A histidine at the end of a helix, followed by a second histidine in the adjoining loop, marks the binding site on this four helix bundle protein from Flavobacteriales.

Target sequence: MRFTSKSDLLLPLHHIQRAIHAFFAEVNEQALQLIMHHPECEAEAQRIVRKSNSLLRQHIGTFKSTLWQTNTDSAALKKLCNDAQTDSLKLLRRIQQAAANPEAFAAARPTNKKA

Starting antibody Fv: VH: QVQLVQSGAEVKKTGSSVKVSCKASGYNFTDGLVHWVRQAPGQALEWMGHFFPSYNWLKYNDKFKGRVTLTVDRSMSTAYMELSSLRSEDTAMYYCKTVNKKRDYWGQGTMVTVSS VL: DIVMTQSPDSLAVSLGERATINCKSSQSFFGGLKIPIYVTWYQQKPGQPPKLLIYWTSIRGSGVPDRFSGSGSGTDFTLTISSLQAEDVAVYYCQNYGSSGYTFGQGTKVEIK

Co-folded model of the target and the binder:
């Protein structure tokens, strides 16, 4: 069964999936910036990217599952988009926190003489 | 001390290609991101693309759509930017740059002049 | 595509006085939600490559004097030179750097009045 009328669902579905991808693409781009400016944060940046990719897969999966269970509820689709962005903003904040205190992530010192 | 040294000025005909090199000393490109930026005479800076070899992150400005190729020779610590199908509007100063520990490092620039 | 628009195009400021440069981005919306924008500022003196001043909107690069500061949020961003020095005569560029693009503003020329 296809939507053949001027339904708002066809337009929002395309935009919502694209938005979910964009939110986590931004996280990954800014994690690259964290590595460039603060190399001591590389392990943290890698953890953030792994979480970002995992969350992207989860949110795309939830979006597809909701699409098959929910026919026309635009509020449910908007919530999916908001939930994905909320997770992405948490990761962006985590990047900014690492950049504000990069010395906290210098645990992998090349010359650990106390060990 | 990090230093980026680019290849010398080039004069090219429309339709040909140019390959600009950027050699790093005091720095290893395999561990960093290299950017390519150009500036036409009297104009603003324009981002061309970037390449982070360790993460296989390669992005191009869509404006150039397939005309730009970015590569790195890890053994020579040298980055390359190749621009194909040259047009007169590609006449510009071409820069490589990298960022390390809150500071950027730019090559001296390579002037590429494209004429018919 | 993000567009970055600087104002003014040219600015003349007396030595020791404040210089203010504005950068305004177009906004990208996905699913009706805004994408955060982070701005980088560069200084370019005649005959030289650009130099990083500010990244992530407000963080000074290494070795950048305290008189340079960046601020802003949403789509409106500002570079401030609190007390202009002779060596600050240059063109200043803002840049978006993120998944929505890496676009430079057109530049703002700062001169001594």
């Amino acid at each position: 069964m296809r939507f053949t009328s001027k339904s708002d669902l066809l337009l929002p579905l395309h935009h919502i999936q694209r938005a979910i991808h964009a939110f986590f693409a931004e996280v990954n781009e800014q994690a690259l910036q964290l590595i460039m400016h603060h190399p001591e944060c590389e392990a943290e940046a890698q953890r953030i990217v792994r979480k970002s990719n995992s969350l992207l897969r989860q949110h795309i999966g939830t979006f597809k599952s909701t699409l098959w269970q929910t026919n026309t509820d635009s509020a449910a689709l908007k919530k999916l988009c908001n939930d994905a962005q909320t997770d992405s903003l948490k990761l962006l904040r985590r990047i900014q926190q690492a950049a504000a205190n990069p010395e906290a992530f210098a645990a992998a010192r090349p010359t650990n003489k106390k060990a | 001390q990090v230093q980026l040294v680019q290849s010398g000025a080039e004069v090219k005909k429309t339709g040909s290609s140019v390959k600009v090199s950027c050699k790093a000393s005091g720095y290893n490109f395999t561990d960093g991101l290299v950017h390519w930026v150009r500036q036409a005479p009297g104009q603003a800076l324009e981002w061309m693309g970037h390449f982070f070899p360790s993460y296989n992150w390669l992005k191009y400005n869509d404006k150039f759509k397939g005309r730009v190729t970015l590569t790195v020779d890890r053994s020579m610590s040298t980055a390359y930017m190749e621009l194909s199908s040259l047009r007169s509007e590609d006449t510009a100063m071409y820069y490589c740059k990298t960022v390390n520990k809150k500071r950027d490092y730019w090559g001296q620039g390579t002037m590429v002049t494209v004429s018919s | 595509d993000i567009v970055m628009t600087q104002s003014p195009d040219s600015l003349a400021v007396s030595l020791g006085e404040r210089a203010t440069i504005n950068c305004k981005s177009s906004q990208s919306f996905f699913g009706g939600l805004k994408i955060p924008i982070y701005v980088t500022w560069y200084q370019q003196k005649p005959g030289q490559p650009p130099k990083l001043l500010i990244y992530w909107t407000s963080i000074r690069g290494s070795g950048v004097p305290d008189r340079f500061s960046g601020s802003g949020s949403g789509t409106d961003f500002t570079l401030t030179i609190s007390s202009l020095q002779a060596e600050d005569v240059a063109v200043y560029y803002c840049q978006n750097y993120g998944s929505s693009g890496y676009t430079f503003g057109q530049g703002t020329k700062v001169e001594i009045k």

Every structure and every shift in binding described here comes from prediction, not measurement. Numbering runs sequentially along each chain. Antibody residues carry VH or VL, while unprefixed ones, such as those histidines, H37 and H38, belong to the target. Each trial modifies the working design, the best one so far.

Problem: What happens with VH Y55→L/VH K102→G/VL Y38→P/VL Y55→Q?

Solution: Predicted binding is far weaker. Originally, VH Y55 hydrogen-bonds to E42 and Q46, VL Y38 rests against Q30, and VH K102 and framework residue VL Y55 hold H37 and H38. The variant cannot be placed reliably, so its contacts are unknown and no single replacement can be blamed. The starting design stays.

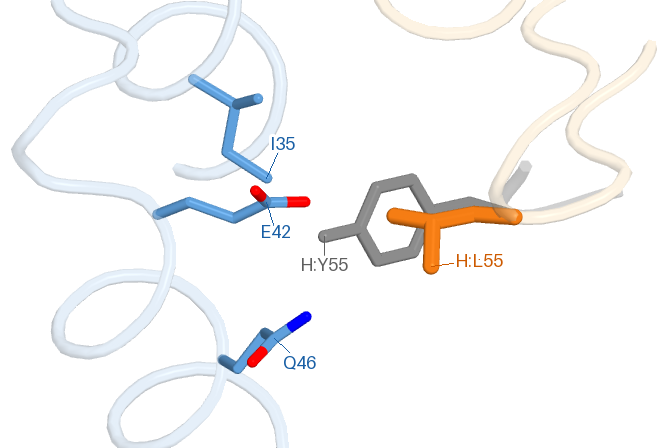
VH Y55→L near I35, E42 and Q46, with the variant laid onto the earlier pose (old side chain gray, new orange, target residues blue). These views use one predicted model apiece and draw its polar contacts as dashes; some don't hold up in repeat predictions, and the text doesn't count them.

Problem: How does VH F52→I/VH W57→S/VL G31→N/VL L33→P fare?

Solution: It is a poorer predicted binder and is set aside. In CDR-H2, VH I52 keeps L32 but loses I35, and VH S57 gives up the tryptophan's contact with L32. In CDR-L1, VL N31 finds no steady partner, while VL P33 only grazes A19, leaving the leucine's site among F23, C81, N82 and Q85. Reduced packing in both loops may explain the decline.

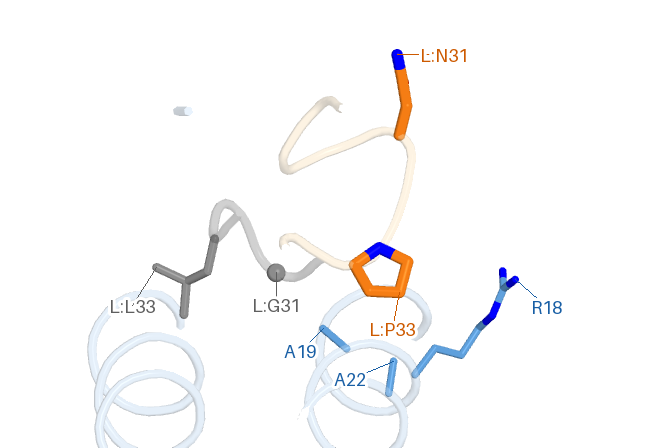
VL L33→P and VL G31→N near R18, A19 and A22, with the old binder laid onto the new pose.

Problem: What follows from VH D31→K/VH N100→H/VH K102→R/VL S99→F?

Solution: The modelled interaction gets stronger, and all four replacements enter the working design. VH K31 forms a salt bridge with E42, where aspartate had no steady contact. VL F99, in CDR-L3, trades serine's side-chain hydrogen bond to E26 for broader packing over A22, A25, E26 and E29. VH R102 lies against H37 and H38, while VH H100 has no lasting contact. Complementary charge and added packing are plausible contributors, but neither is isolated.

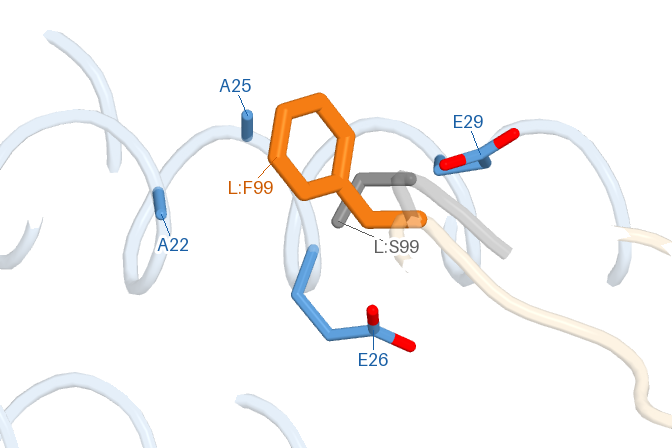
VL S99→F beside A22, A25, E26 and E29.

Problem: What does VL Y102→N do?

Solution: Predicted binding is essentially unchanged. The shorter asparagine only brushes E29, losing the tyrosine's hydrogen bond, while VH K101 gains a backbone bond to M36. These changes may offset each other. The tyrosine stays.

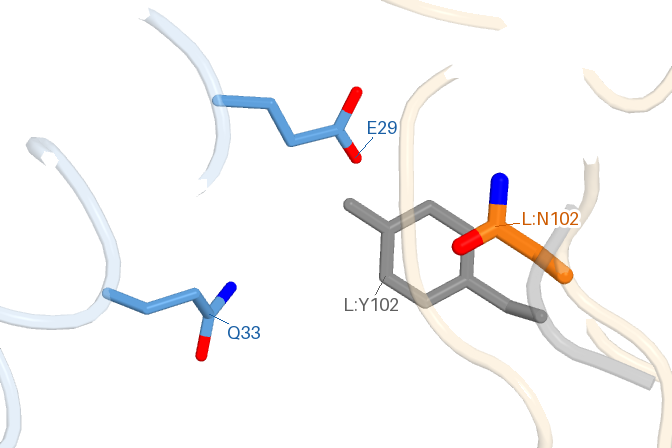
VL Y102→N beside E29 and Q33.

Problem: And VL Y97→N, in the same loop?

Solution: This replacement is predicted to be advantageous and joins the working design. Asparagine keeps the backbone hydrogen bond to Q30 but gives up the tyrosine's packing and hydrogen bond with Q33. Meanwhile E29 exchanges its salt bridge with VH K59 for a hydrogen bond with VH H50, and VH K101 bonds to the backbone of M36. Perhaps removing the bulky ring lets neighbouring loops settle more favorably.

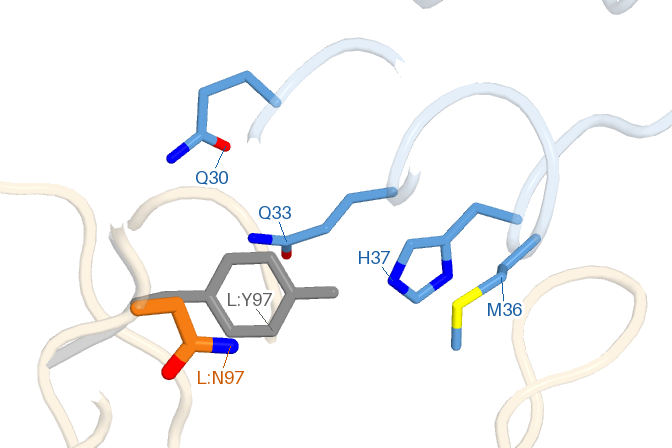
VL Y97→N with Q30, Q33, M36 and H37.

Problem: What is the effect of VH L33→F/VL P36→Y/VL Y55→N/VL F99→I?

Solution: The variant is greatly inferior by the score and is dropped. VH F33 adds L32 and Q33 to its contact with M36, VL Y36 still meets L89, and VL I99 swaps A25 for F23. VL N55 bonds to H37 instead of H38. Elsewhere, the VH K101 bond to M36 disappears, as does packing on E42 and Q30. With other contacts gained, this exchange does not clearly explain so large a fall.

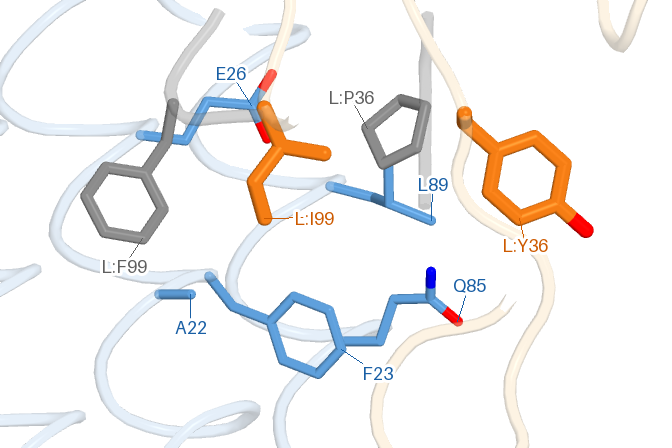
VL F99→I and VL P36→Y near A22, F23, E26, Q85 and L89, with the old binder laid onto the new pose.

Problem: What does VH F52→D do to predicted binding?

Solution: It makes little difference. Aspartate still lies against L32, though it loses the phenylalanine's contact with M36. A charged group beside these hydrophobic residues might seem costly, yet the ring appears dispensable on its own. The working design keeps VH F52.

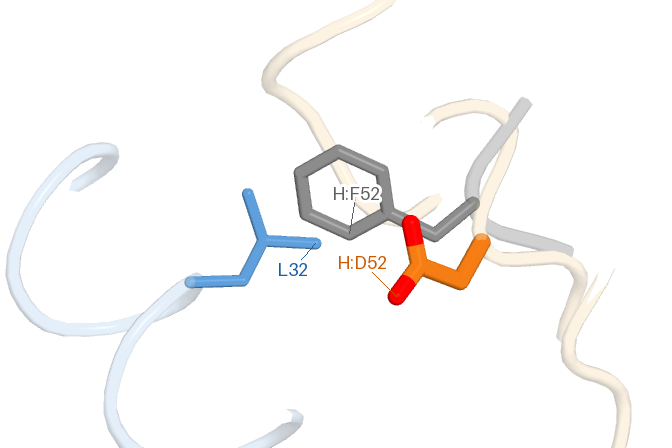
VH F52→D beside L32, with the old binder laid onto the new pose.

Problem: How does VL L33→Q compare?

Solution: It is predicted to be tolerated, without a gain, so leucine remains. Glutamine preserves packing with F23 and Q85, loses C81 and hydrogen-bonds to N82. This partly polar patch seems to accept either side chain.

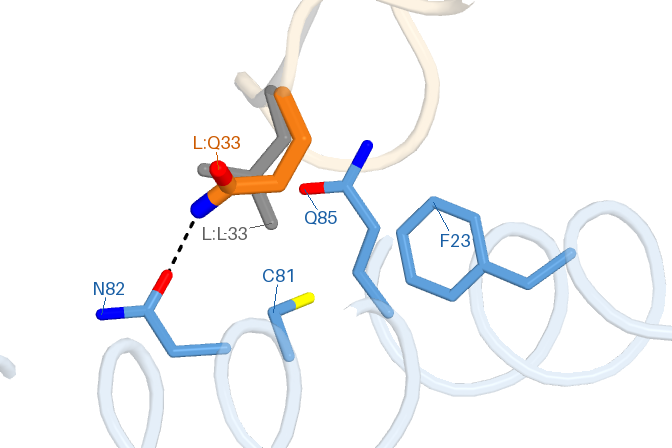
VL L33→Q among F23, C81, N82 and Q85.

Problem: What comes of VL G31→A?

Solution: The modelled interaction holds about level. Glycine only skims H15, A19 and C81, and alanine likewise skims H15 and C81. The extra methyl group apparently adds little at this edge of the site and is not kept.

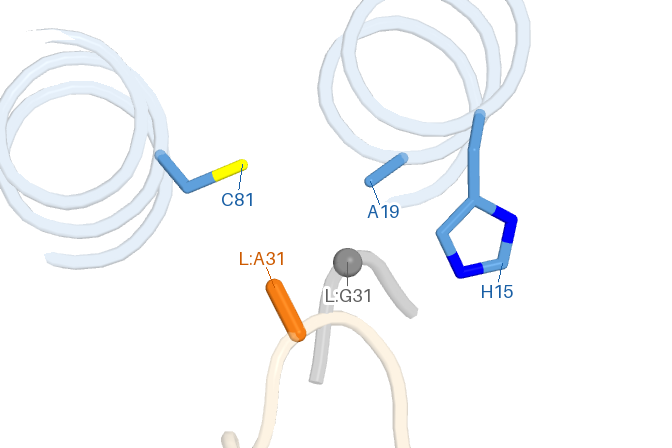
VL G31→A near H15, A19 and C81.

Problem: What about VH Y55→W?

Solution: The two designs are comparable by the score. By now the tyrosine makes only a glancing contact with Q46, whereas tryptophan packs against L32, I35 and V49. A large ring suits such hydrophobic neighbours, and the contacts do not explain why it brings no benefit. Tyrosine is retained.

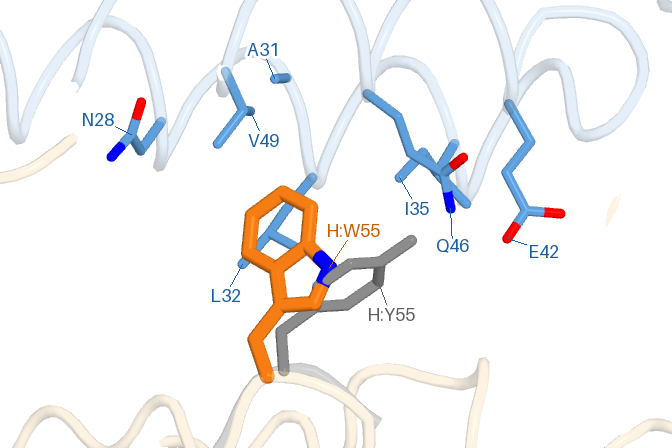
VH Y55→W with N28, A31, L32, I35, E42, Q46 and V49.

Problem: Where does VL I35→H lead?

Solution: Predicted binding hardly moves, and the working design stands. Isoleucine makes only faint contact with Q85, while histidine packs against E26 and hydrogen-bonds to it. However, VL L33 loses F23, which may cancel the benefit.

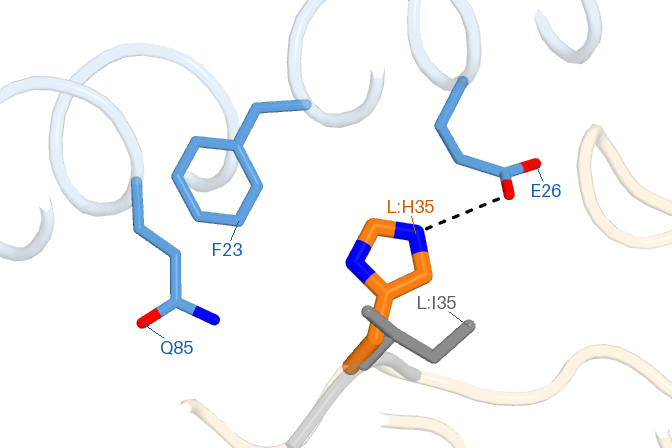
VL I35→H near F23, E26 and Q85.

Problem: What results from VH R102→K/VL F30→L/VL Y38→M/VL N97→I?

Solution: The set is predicted to be highly damaging and is discarded. VH K102 preserves the arginine's contacts with H37 and H38. VL L30 keeps A19 but loses A22 and F23, and VL M38 moves from Q30 to Q96. VL I97 keeps the backbone bond to Q30 and adds packing on Q33, while the VH H50 bond to E29 and VH K31 packing on E42 vanish. The VL replacements seem the likelier causes, though they cannot be separated.

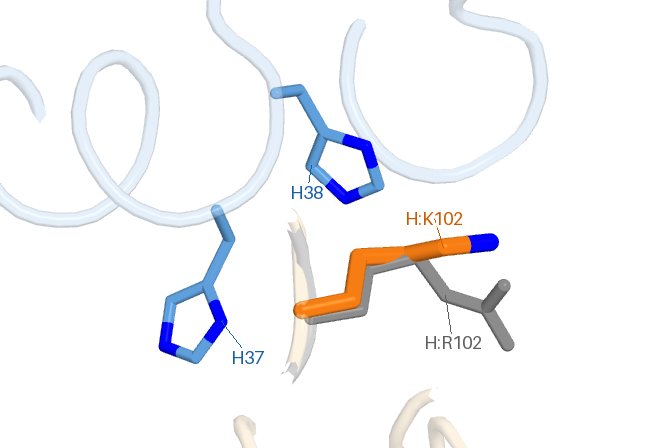
VH R102→K beside H37 and H38.

Problem: How does the design respond to VL F99→L?

Solution: It is about as good a predicted binder, and phenylalanine stays. Leucine retains A25, E26 and the backbone bond to E26, exchanging A22 for E29. VL N97 gains a hydrogen bond to Q33, while VL L33 loses F23 and VL Y38 loses Q30. An aromatic ring seems unnecessary for covering this stretch of helix.

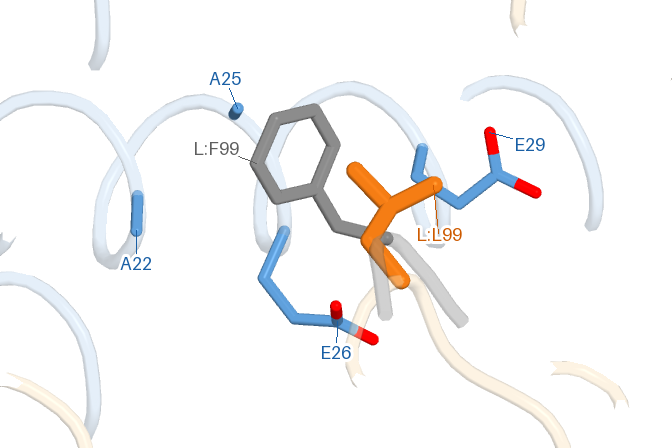
VL F99→L beside A22, A25, E26 and E29.

Problem: What happens with VH F52→T/VH Y55→S/VH R102→G/VL K34→D?

Solution: The modelled interaction gets much weaker, so none is adopted. VH T52 loses M36 and scarcely reaches L32, VH S55 has no steady contact, and neighbouring VH W57 loses N28 and L32. VH G102 keeps its backbone bond to H37 but no longer packs against either histidine. VL D34 retains the backbone bond to Q85. Shrinking several VH side chains together probably removes too much packing, despite small gains along CDR-L1.

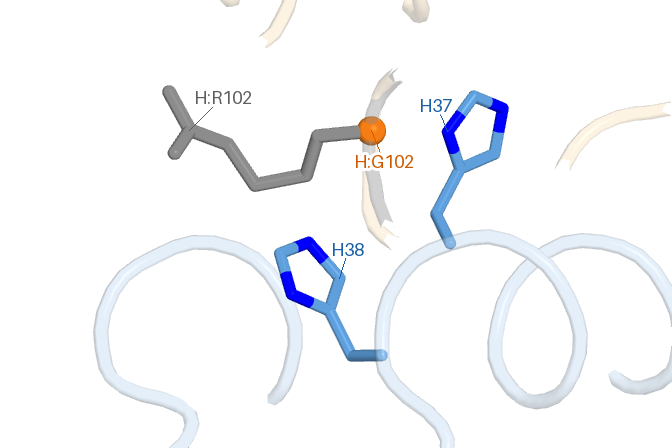
VH R102→G beside H37 and H38.

The best design overall carries VH D31→K/VH N100→H/VH K102→R/VL S99→F/VL Y97→N. Its predicted binding is far stronger than at the start, and its interface is modelled with confidence.

Final sequence: VH: QVQLVQSGAEVKKTGSSVKVSCKASGYNFTKGLVHWVRQAPGQALEWMGHFFPSYNWLKYNDKFKGRVTLTVDRSMSTAYMELSSLRSEDTAMYYCKTVHKRRDYWGQGTMVTVSS VL: DIVMTQSPDSLAVSLGERATINCKSSQSFFGGLKIPIYVTWYQQKPGQPPKLLIYWTSIRGSGVPDRFSGSGSGTDFTLTISSLQAEDVAVYYCQNNGFSGYTFGQGTKVEIK

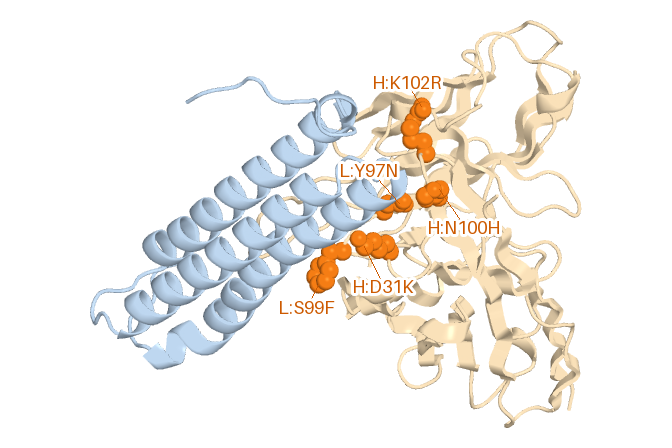
The whole final complex, with the target pale blue, the binder pale orange and side chains that differ from the start as orange spheres.

The predictions favor a binder that surrounds the helix ending at H37. Around the histidines, that means a long basic side chain at VH 102, tyrosine at VL 55 and backbone hydrogen bonds from CDR-H3. VH L33, VH F52 and VH W57 cover hydrophobic L32 and M36, while VL W56, never varied, spans Q30, Q33, L34, I95 and A99. VL F30 and leucine or glutamine at VL 33 lie against F23.

Asparagine over tyrosine at VL 97 is the only gain traced to a single replacement. Lysine at VH 31, facing E42, and a large hydrophobic residue at VL 99 have support as part of a group, with leucine matching phenylalanine at the latter.

The predictions argue against stripping several large side chains at once. They also suggest caution with VL Y38 and VL Y55, since every set replacing either fares far worse, although neither is tested alone. Extra contacts by themselves, as tryptophan at VH 55 shows, need not strengthen predicted binding.